The binder covers a surface of a bacterial acetyltransferase, a ribosomal protein N-acetylase, that runs from a helix lined with charged and hydrophobic side chains, across a loop, to a pocket among the strands. The binder is a 68-residue minibinder whose sheet lies on the helix and whose C-terminal tail reaches into the pocket. Every structure and binding effect here is a model prediction, and none is an experimental finding.

Target sequence: MDISLELVSEKNAHEIYNFEIENRAYFEETLPSRGDEYYKTEIFYKIIKEIIEEQKCGQCYMYIIRDKSGKMVGRVNFFSIRNDETRTAELGYRIGKNENGKGYATEAVRMALEKGFKYYKFRRIEAGTSLDNRGSQRVLEKNGFVMTKRIENDMDVNGKWVDSLVFEKIMA

Starting binder: MKEPYIAFLDPGVGGDPNAFVLFVIFYDENDRVLKVESERITLETLEAVAEEARRRGIKFRKLPREYA

Predicted starting complex, target first:
């Protein structure tokens, strides 16, 4: 399967905006809402601009996941990067509603881990997902993450508090 | 002129629990966004902004973290 990861920039920001708008209802079924303001054009692009600045300082990295045709099918992020001796980053991802079941998440996470450990020199990568999200748990497990703890009532999903599971992968 | 909406994001700056990005959104009378300003701030500054926002009745929101 041929996918690519493309770092977020001002040139591709509009694709991310359209992706977030198109998939908002779908993502809010299982993830905490980012709120109405996030989806206003001026606010969204200001947030993207801040993300781009953080990337220059090694403080986060947001990637577009593209299929073989160049279409955006999701995104995968490193965030909460600790630049101390622990060199720990958190990883998150989203796959569009119509792009599920194609192996994109598993492959994108594999590619991100390769970048994280080999290029960015992270020593540890964490990821959190809902207790109810078996698909994401499986994606992380296939990529060699191990579950380390459960956080009760971590995620507010449409007014319902859901537990999250914390997974980690250590540099081999 | 309406009171601004204030949001903030913890971008996960290099193990620094005191680093945040504050967003201040200014609206016109028709609820259209006039401008958005942003600034990197400390936890101490964030706490002061949150207290002032609460005192003035200004909407103040943390953007949620990312998940897998």
């Amino acid at each position: 399967m041929d996918i690519s990861l493309e770092l977020v920039s001002e040139k591709n920001a509009h694709e991310i905006y359209n992706f977030e708008i198109e998939n908002r209802a779908y993502f809010e079924e299982t993830l905490p809402s980012r709120g109405d303001e996030y989806y206003k054009t001026e606010i969204f692009y200001k947030i993207i601009k801040e993300i781009i600045e953080e990337q220059k300082c090694g403080q986060c990295y947001m990637y577009i996941i593209r299929d073989k045709s160049g279409k955006m099918v999701g995104r995968v992020n490193f965030f909460s990067i600790r630049n101390d001796e622990t060199r720990t980053a958190e990883l998150g991802y989203r796959i569009g509603k119509n792009e599920n079941g194609k192996g994109y998440a598993t492959e994108a996470v594999r590619m991100a881990l390769e970048k994280g450990f080999k290029y960015y020199k992270f020593r540890r990568i964490e990821a959190g997902t809902s207790l109810d999200n078996r698909g994401s748990q499986r994606v992380l497990e296939k990529n060699g993450f191990v579950m380390t703890k459960r956080i009760e009532n971590d995620m507010d999903v449409n007014g319902k508090w859901v537990d999250s599971l914390v997974f980690e992968k250590i540099m081999a | 002129m309406k009171e601004p909406y204030i949001a903030f994001l913890d971008p996960g700056v290099g193990g620094d629990p005191n680093a945040f990005v504050l967003f201040v959104i200014f609206y016109d009378e028709n609820d259209r966004v006039l401008k958005v300003e942003s600034e990197r701030i400390t936890l101490e500054t964030l706490e002061a902004v949150a207290e002032e926002a609460r005192r003035r009745g200004i909407k103040f929101r943390k953007l949620p973290r990312e998940y897998a």

In the starting design, the binder's Val21, Phe23, Ile25, Val33 and Val36 cover the target helix between Glu42 and Glu50. The tail, Pro64 to Ala68, passes the target's Arg34 and forms backbone hydrogen bonds with its Tyr93 and Gly128. Each variant is built on the current lead, initially this design, and compared with it.

## Variant 1: F23I and S38D

Predicted binding affinity following F23I and S38D turns out much lower. In the lead, the binder's Phe23 lies across the target's Lys46, Ile47 and Glu50, and its Ser38 hydrogen-bonds to Glu50. The variant cannot be placed reliably, so its contacts are unknown. Isoleucine offers less surface than the ring, and aspartate would put a negative charge beside Glu50. Either could be responsible, and neither is kept.

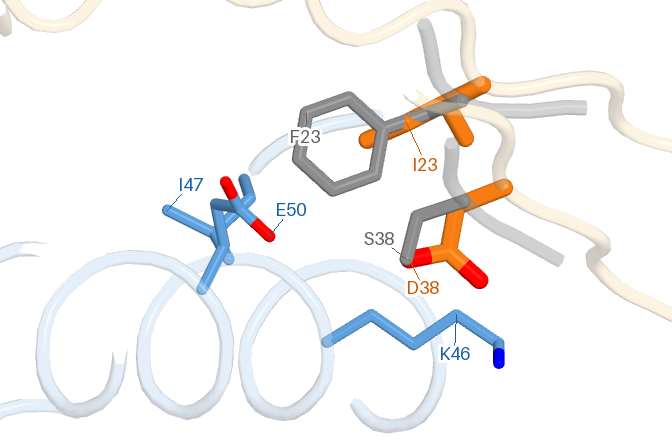
F23I and S38D near the target's Lys46, Ile47 and Glu50, with old side chains in gray, new ones in orange and target residues in blue. The close-ups each come from a single predicted structure, whose polar contacts are dashed; the text goes by what most predictions agree on, which may be fewer bonds.

## Variant 2: V36L and A68V

In terms of binding, V36L and A68V are predicted to make the binder inferior to the current lead. The binder's Val36 rests on the target's Glu42, Ile43 and Lys46. Its Ala68 fits against Tyr93 and Leu140, with backbone hydrogen bonds to the target's Gly128, Thr129 and Ser136. Both changes add bulk, and no dependable complex emerges, suggesting that at least one site is short of room.

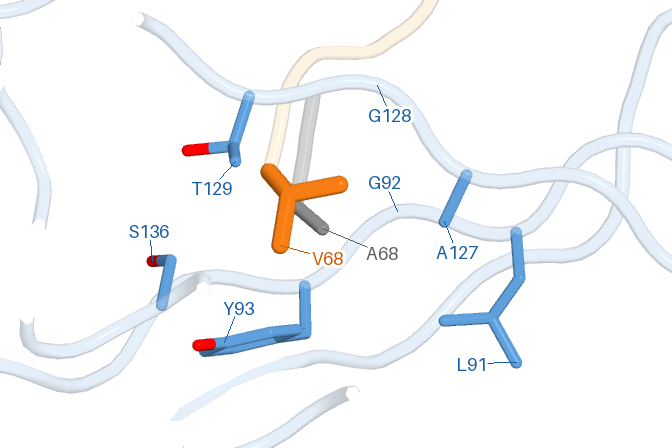
A68V among the target's Tyr93, Gly128, Thr129 and Ser136.

## Variant 3: Y5I and P64E

With Y5I and P64E introduced, predicted affinity falls. The binder's Tyr5 leans on the target's Glu37, which isoleucine hardly reaches, although the binder's Ile25 and Arg61 now engage it. Glu64 keeps proline's contact with the target's Pro32 and its backbone hydrogen bond to Arg34, but no longer packs against Ser33 or Arg34. Farther along, the binder's Tyr67 loses its hydrogen bond to the target's Asp154. Proline's rigid ring may help hold the tail in place, though Y5I could share the blame.

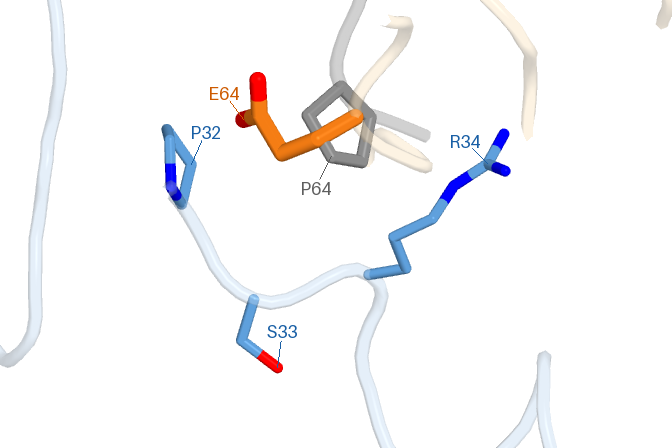
P64E beside the target's Pro32, Ser33 and Arg34.

## Variant 4: G15N and V36Y

Set against the current lead, G15N with V36Y underperforms badly in predicted binding. The binder's Gly15 only grazes the target's Arg82, while Val36 sits directly on the helix. The variant has no trustworthy placement. A tyrosine ring may be too large for valine's spot, but replacing glycine could also disturb the binder's loop.

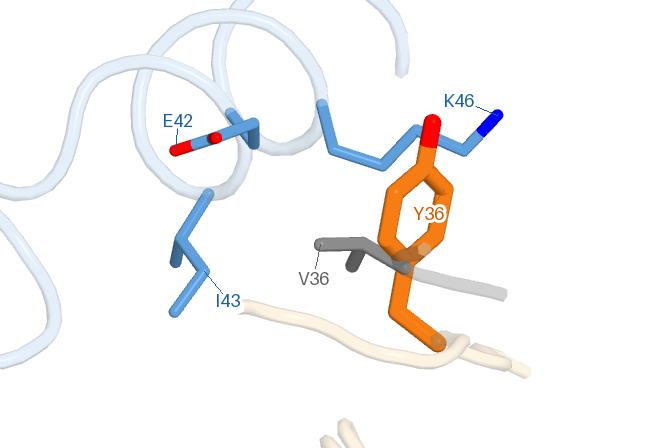
V36Y against the target's Glu42, Ile43 and Lys46.

## Variant 5: P11R and R61F

P11R and R61F leave the design a much stronger predicted binder. Both original residues only brush the target. The new Arg11 forms a salt bridge with the target's Glu54 and a backbone hydrogen bond to Ser80, while Phe61 settles against the target's Arg34 and Gly35. The binder's Tyr27 switches its hydrogen bond from Lys40 to Glu37, and its Ser38 lets go of Glu50.

A long, positive side chain suits the acidic end of the helix, and a flat ring can cover exposed loop backbone. Both may contribute, and both carry forward into the new lead.

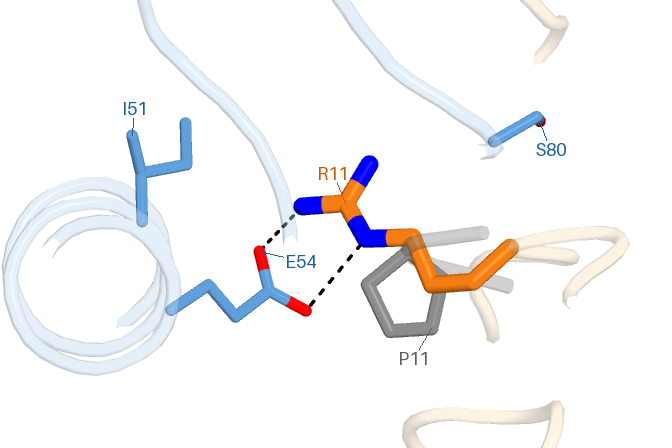
P11R near the target's Ile51, Glu54 and Ser80.

## Variant 6: P64E and Y67V

If the binder undergoes P64E and Y67V, its complex is expected to form far less readily. The binder's Tyr67 touches the target's Leu31, Pro32, Gly128 and Met155, pairs backbones with Tyr93 and hydrogen-bonds to Asp154. Valine retains only Pro32. Glu64 also drifts from the target's loop, losing the backbone hydrogen bond to Arg34. New contacts from the binder's Arg11 to Glu50 and Gln59 apparently cannot compensate for the loosened tail, and the lead stands.

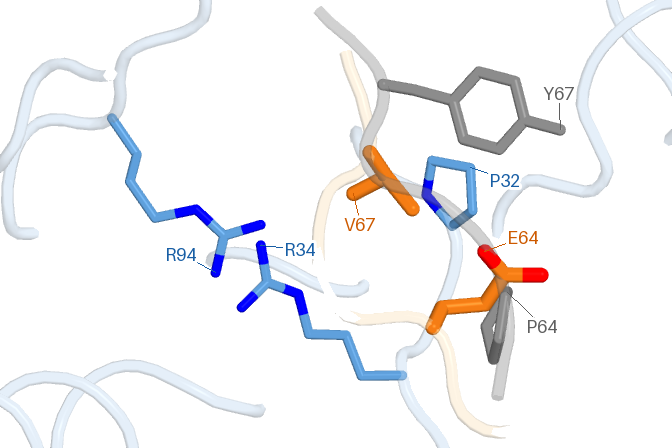
Y67V and P64E near the target's Pro32, Arg34 and Arg94, with the old binder laid onto the new pose.

## Variant 7: R11Q and A68K

Computed affinity following R11Q and A68K turns out lower. Neutral Gln11 gives up the salt bridge to the target's Glu54. Lys68 leaves alanine's pocket, instead touching the target's Phe79 and making backbone hydrogen bonds to Arg34 and Arg94. The binder shifts, and its Arg40 loses Glu54 too. Lysine is probably too long for the pocket, but that cost cannot be separated from the lost charge at position 11.

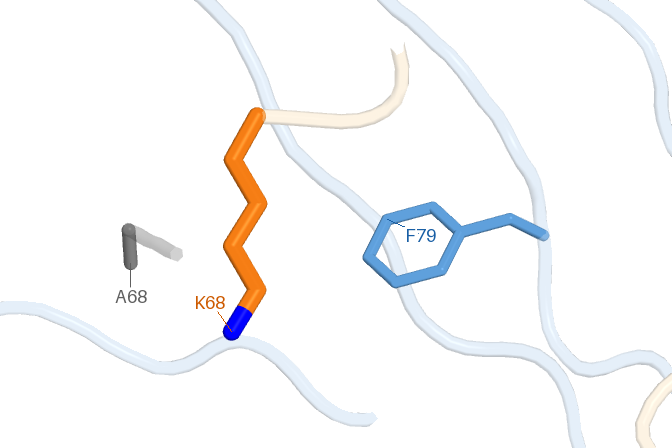
A68K beside the target's Phe79, with the old binder laid onto the new pose.

## Variant 8: R40A and A68L

For binding the target, R40A and A68L presumably make the binder far inferior to the current lead, and the model finds no convincing complex. In the lead, the binder's Arg40 forms salt bridges with the target's Glu50 and Glu54 and hydrogen-bonds to Gln59. Alanine can do none of this. Leucine again enlarges position 68, which fits the idea of a cramped pocket without proving it.

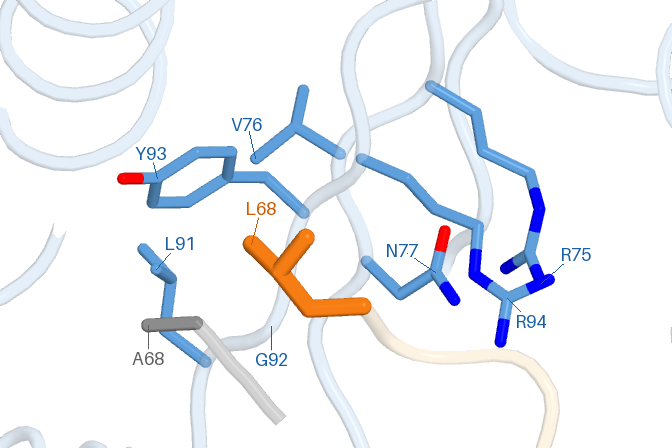
A68L near the target's Arg75, Asn77, Gly92 and Tyr93, with the variant laid onto the earlier design's pose.

## Variant 9: V21L and E66D

With V21L and E66D introduced, modelled affinity rises. The binder's Leu21 rests on the target's Glu50, as valine did. Asp66 keeps glutamate's salt bridges to the target's Arg34 and Arg75, its hydrogen bond to Asn77 and its contact with Phe79. Elsewhere, the binder's Ser38 regains Glu50, while its Arg40 loses its salt bridges and Arg11 trades the Ser80 bond for contact with Phe79.

These contacts do not clearly explain the gain. A shorter acid may be cheaper to hold still, or leucine may cover the helix better. This variant becomes the lead.

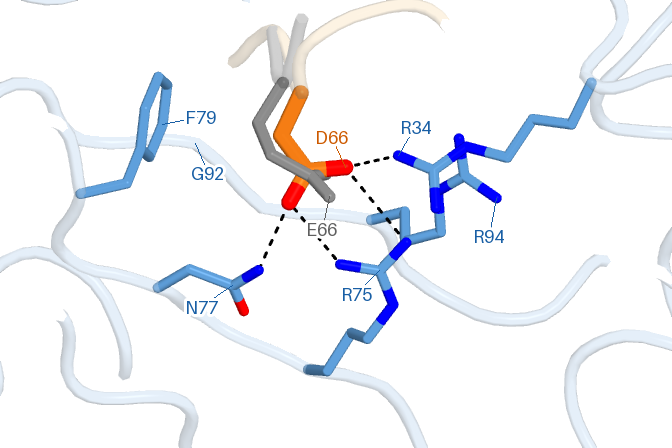
E66D among the target's Arg34, Arg75, Asn77 and Phe79.

## Variant 10: S38N and R40K

S38N with R40K falls far behind the current lead in predicted binding. Asn38 hydrogen-bonds to the target's Lys46 in place of serine's partner, Glu50. Lys40 loses arginine's bond to Gln59 and finds no lasting substitute. The binder's Phe23 also comes off Glu50, and its Leu63 off Ile47, despite new backbone bonds from Gly14. These conservative-looking changes seem to unsettle the sheet on the helix, so side-chain geometry may matter as much as charge here.

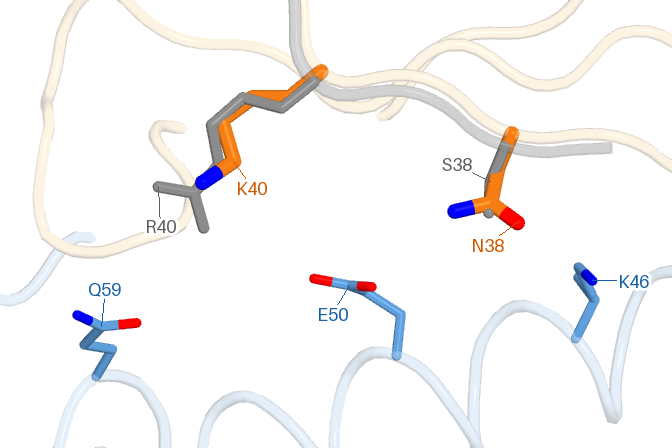
S38N and R40K near the target's Lys46, Glu50 and Gln59.

## Variant 11: D10Y and Y67R

D10Y and Y67R leave the design a stronger predicted binder, and both are kept. Position 10 has no persistent target contact before or after. Arg67 preserves tyrosine's contacts with the target's Leu31 and Met155 and the backbone pairing with Tyr93. It gives up Pro32 and Gly128, but turns the hydrogen bond with Asp154 into a salt bridge. The binder's Gly15 also pairs backbones with the target's Ile81.

Arginine plausibly suits this site because its long stem packs while its charged tip meets the acid. An indirect contribution from D10Y remains possible.

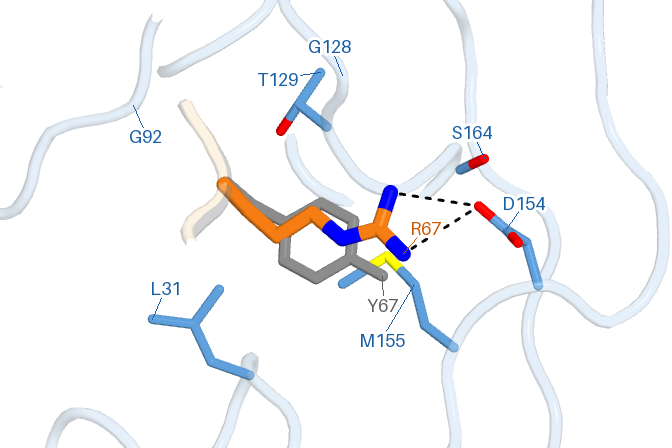
Y67R among the target's Leu31, Gly128, Asp154 and Met155.

## Variant 12: L21F and L63V

If the binder undergoes L21F and L63V, the complex is predicted to form much less readily. The binder's Leu63 spans the target's Arg34, Tyr38 and Ile47, whereas the shorter valine reaches only Arg34. Phe21 adds contact with Glu54, but its neighbors on the binder lose out, Ser38 no longer packing against Glu50 and Arg40 releasing Gln59. A gap at position 63, crowding at 21, or both could explain the drop.

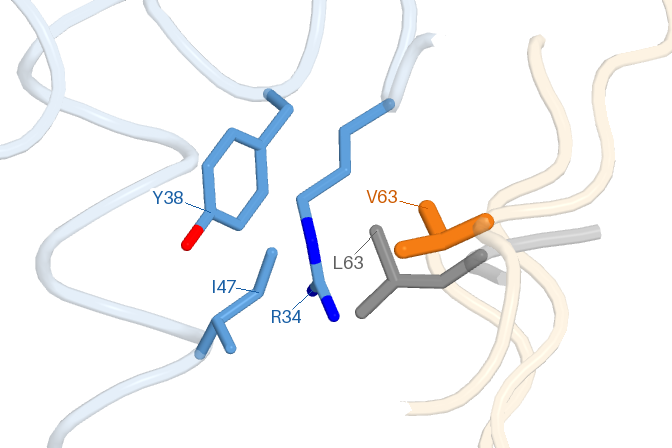
L63V near the target's Arg34, Tyr38 and Ile47.

## Variant 13: L9G and L21I

Predicted affinity following L9G and L21I turns out about unchanged, so the lead stays. The binder's Leu9 only skims the target's Ile43 and Ile47, and glycine has no regular partner. Ile21 lies on the target's Glu50 just as leucine does. Position 9 seems to contribute little to this interface, and 21 appears to accept either similarly sized hydrophobic residue.

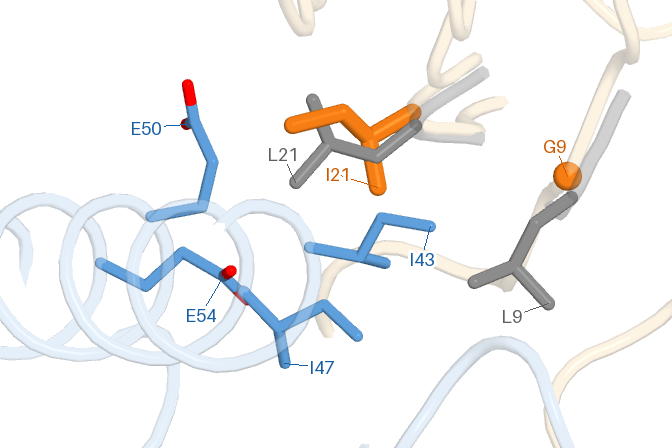
L9G and L21I along the target's Ile43, Ile47, Glu50 and Glu54.

## Variant 14: G14S and G15W

In predicted binding, G14S and G15W put the binder on par with the current lead, and neither is adopted. Ser14 touches the target's Gln59 more fully than glycine did. Trp15 lies against Ile81 and Arg82, but glycine's backbone hydrogen bond to Ile81 disappears. This edge of the interface evidently has room for bulk, with the added packing perhaps only replacing what is lost.

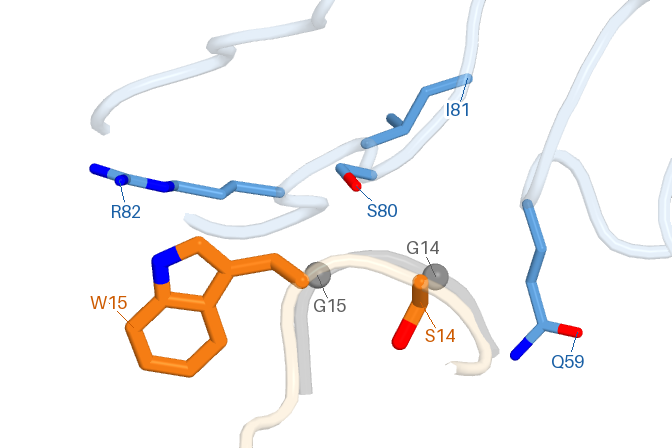
G14S and G15W beside the target's Gln59, Ser80, Ile81 and Arg82.

## Variant 15: F23H and Y27F

With F23H and Y27F introduced, predicted affinity falls sharply, and the binder's placement becomes uncertain. Histidine puts a smaller, polar ring where the binder's Phe23 covers the target's Ile47 and the stems of Lys46 and Glu50. Y27F removes the hydroxyl that bonds to the target's Glu37 and Lys40 in the lead. Either loss could matter, though the result echoes the earlier replacement of Phe23.

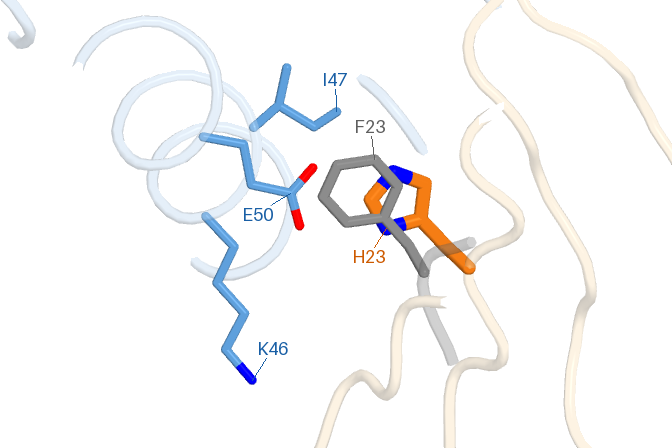
F23H against the target's Lys46, Ile47 and Glu50.

## Variant 16: K59R and R65Q

K59R with R65Q roughly matches the current lead in computed binding and does not replace it. The binder's Arg59 maintains lysine's salt bridge to the target's Glu37. Gln65 still lies on the target's Phe79 but loses arginine's salt bridge to Glu90. That bridge may be worth little, as is common for exposed charge pairs, unless K59R offsets its loss.

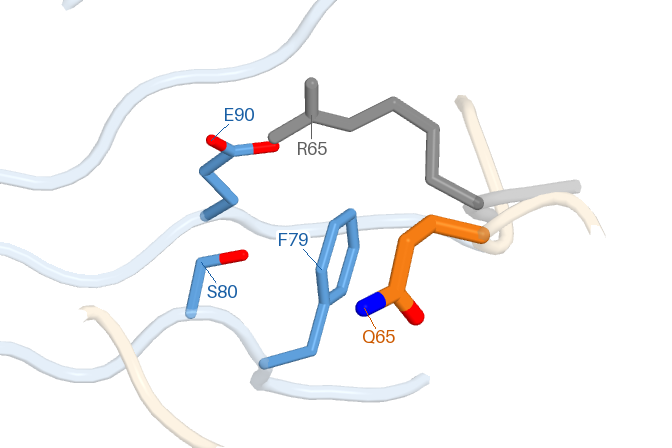
R65Q near the target's Phe79, Ser80 and Glu90.

## Variant 17: V36Q and F61Y

V36Q and F61Y leave the design a much weaker predicted binder, with no reliable pose. Glutamine brings a longer, polar side chain to Val36's seat over the target's Ile43. Tyrosine adds a hydroxyl to the binder's Phe61, which in this lead rests on the target's Glu37. V36Q is the more drastic change and the likelier cause, but it is not tested alone.

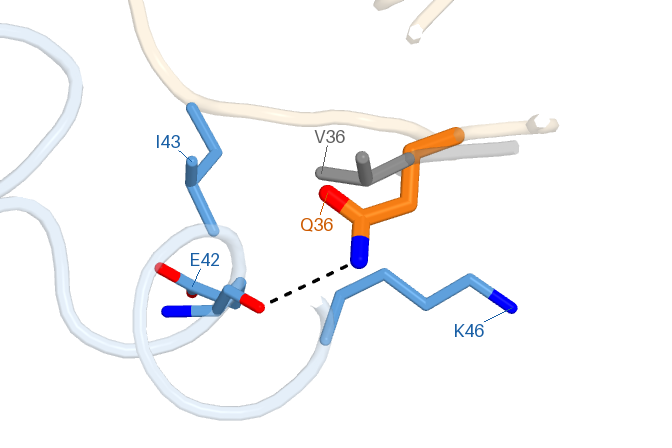
V36Q against the target's Glu42, Ile43 and Lys46.

## The resulting design

The best design is variant 11, carrying D10Y, P11R, V21L, R61F, E66D and Y67R. Its complex is modelled with confidence, and it is predicted to bind far better than the starting design.

Final binder: MKEPYIAFLYRGVGGDPNAFLLFVIFYDENDRVLKVESERITLETLEAVAEEARRRGIKFFKLPRDRA

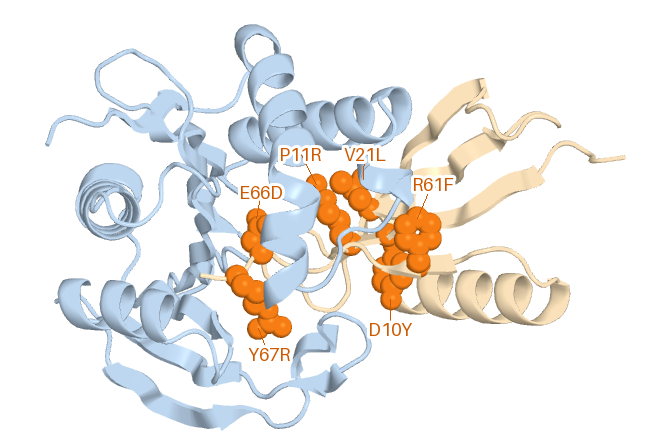
The whole final complex, with the target in pale blue, the binder in pale orange and side chains that differ from the start as orange spheres.

## What this target wants

Every change is tested in a pair, so preferences at single positions are inferences. Over the target helix, the predictions favor a closely fitted hydrophobic face on the binder: Phe23, a compact Val36, leucine or isoleucine at 21, and Leu63 reaching the target's Tyr38 and Ile47. Around it, they favor Arg11 facing the target's Glu54, Phe61 and Tyr27 near Glu37, Ser38 at Glu50, and Arg40 at Gln59.

In the binder's tail, they favor Pro64 against the target's loop, an acid at 66 between the target's Arg34 and Arg75, and a long side chain at 67, preferably arginine to meet Asp154. A small Ala68 appears to let the backbone make its hydrogen bonds in the pocket.

The changes to avoid, on these predictions, are enlarging binder positions 36 or 68, replacing Phe23, shortening 63 or 67, putting glutamate at 64, and disturbing Ser38 and Arg40. Positions 9, 14, 15, 59 and 65 look more forgiving, although the changes tried there bring no predicted gain.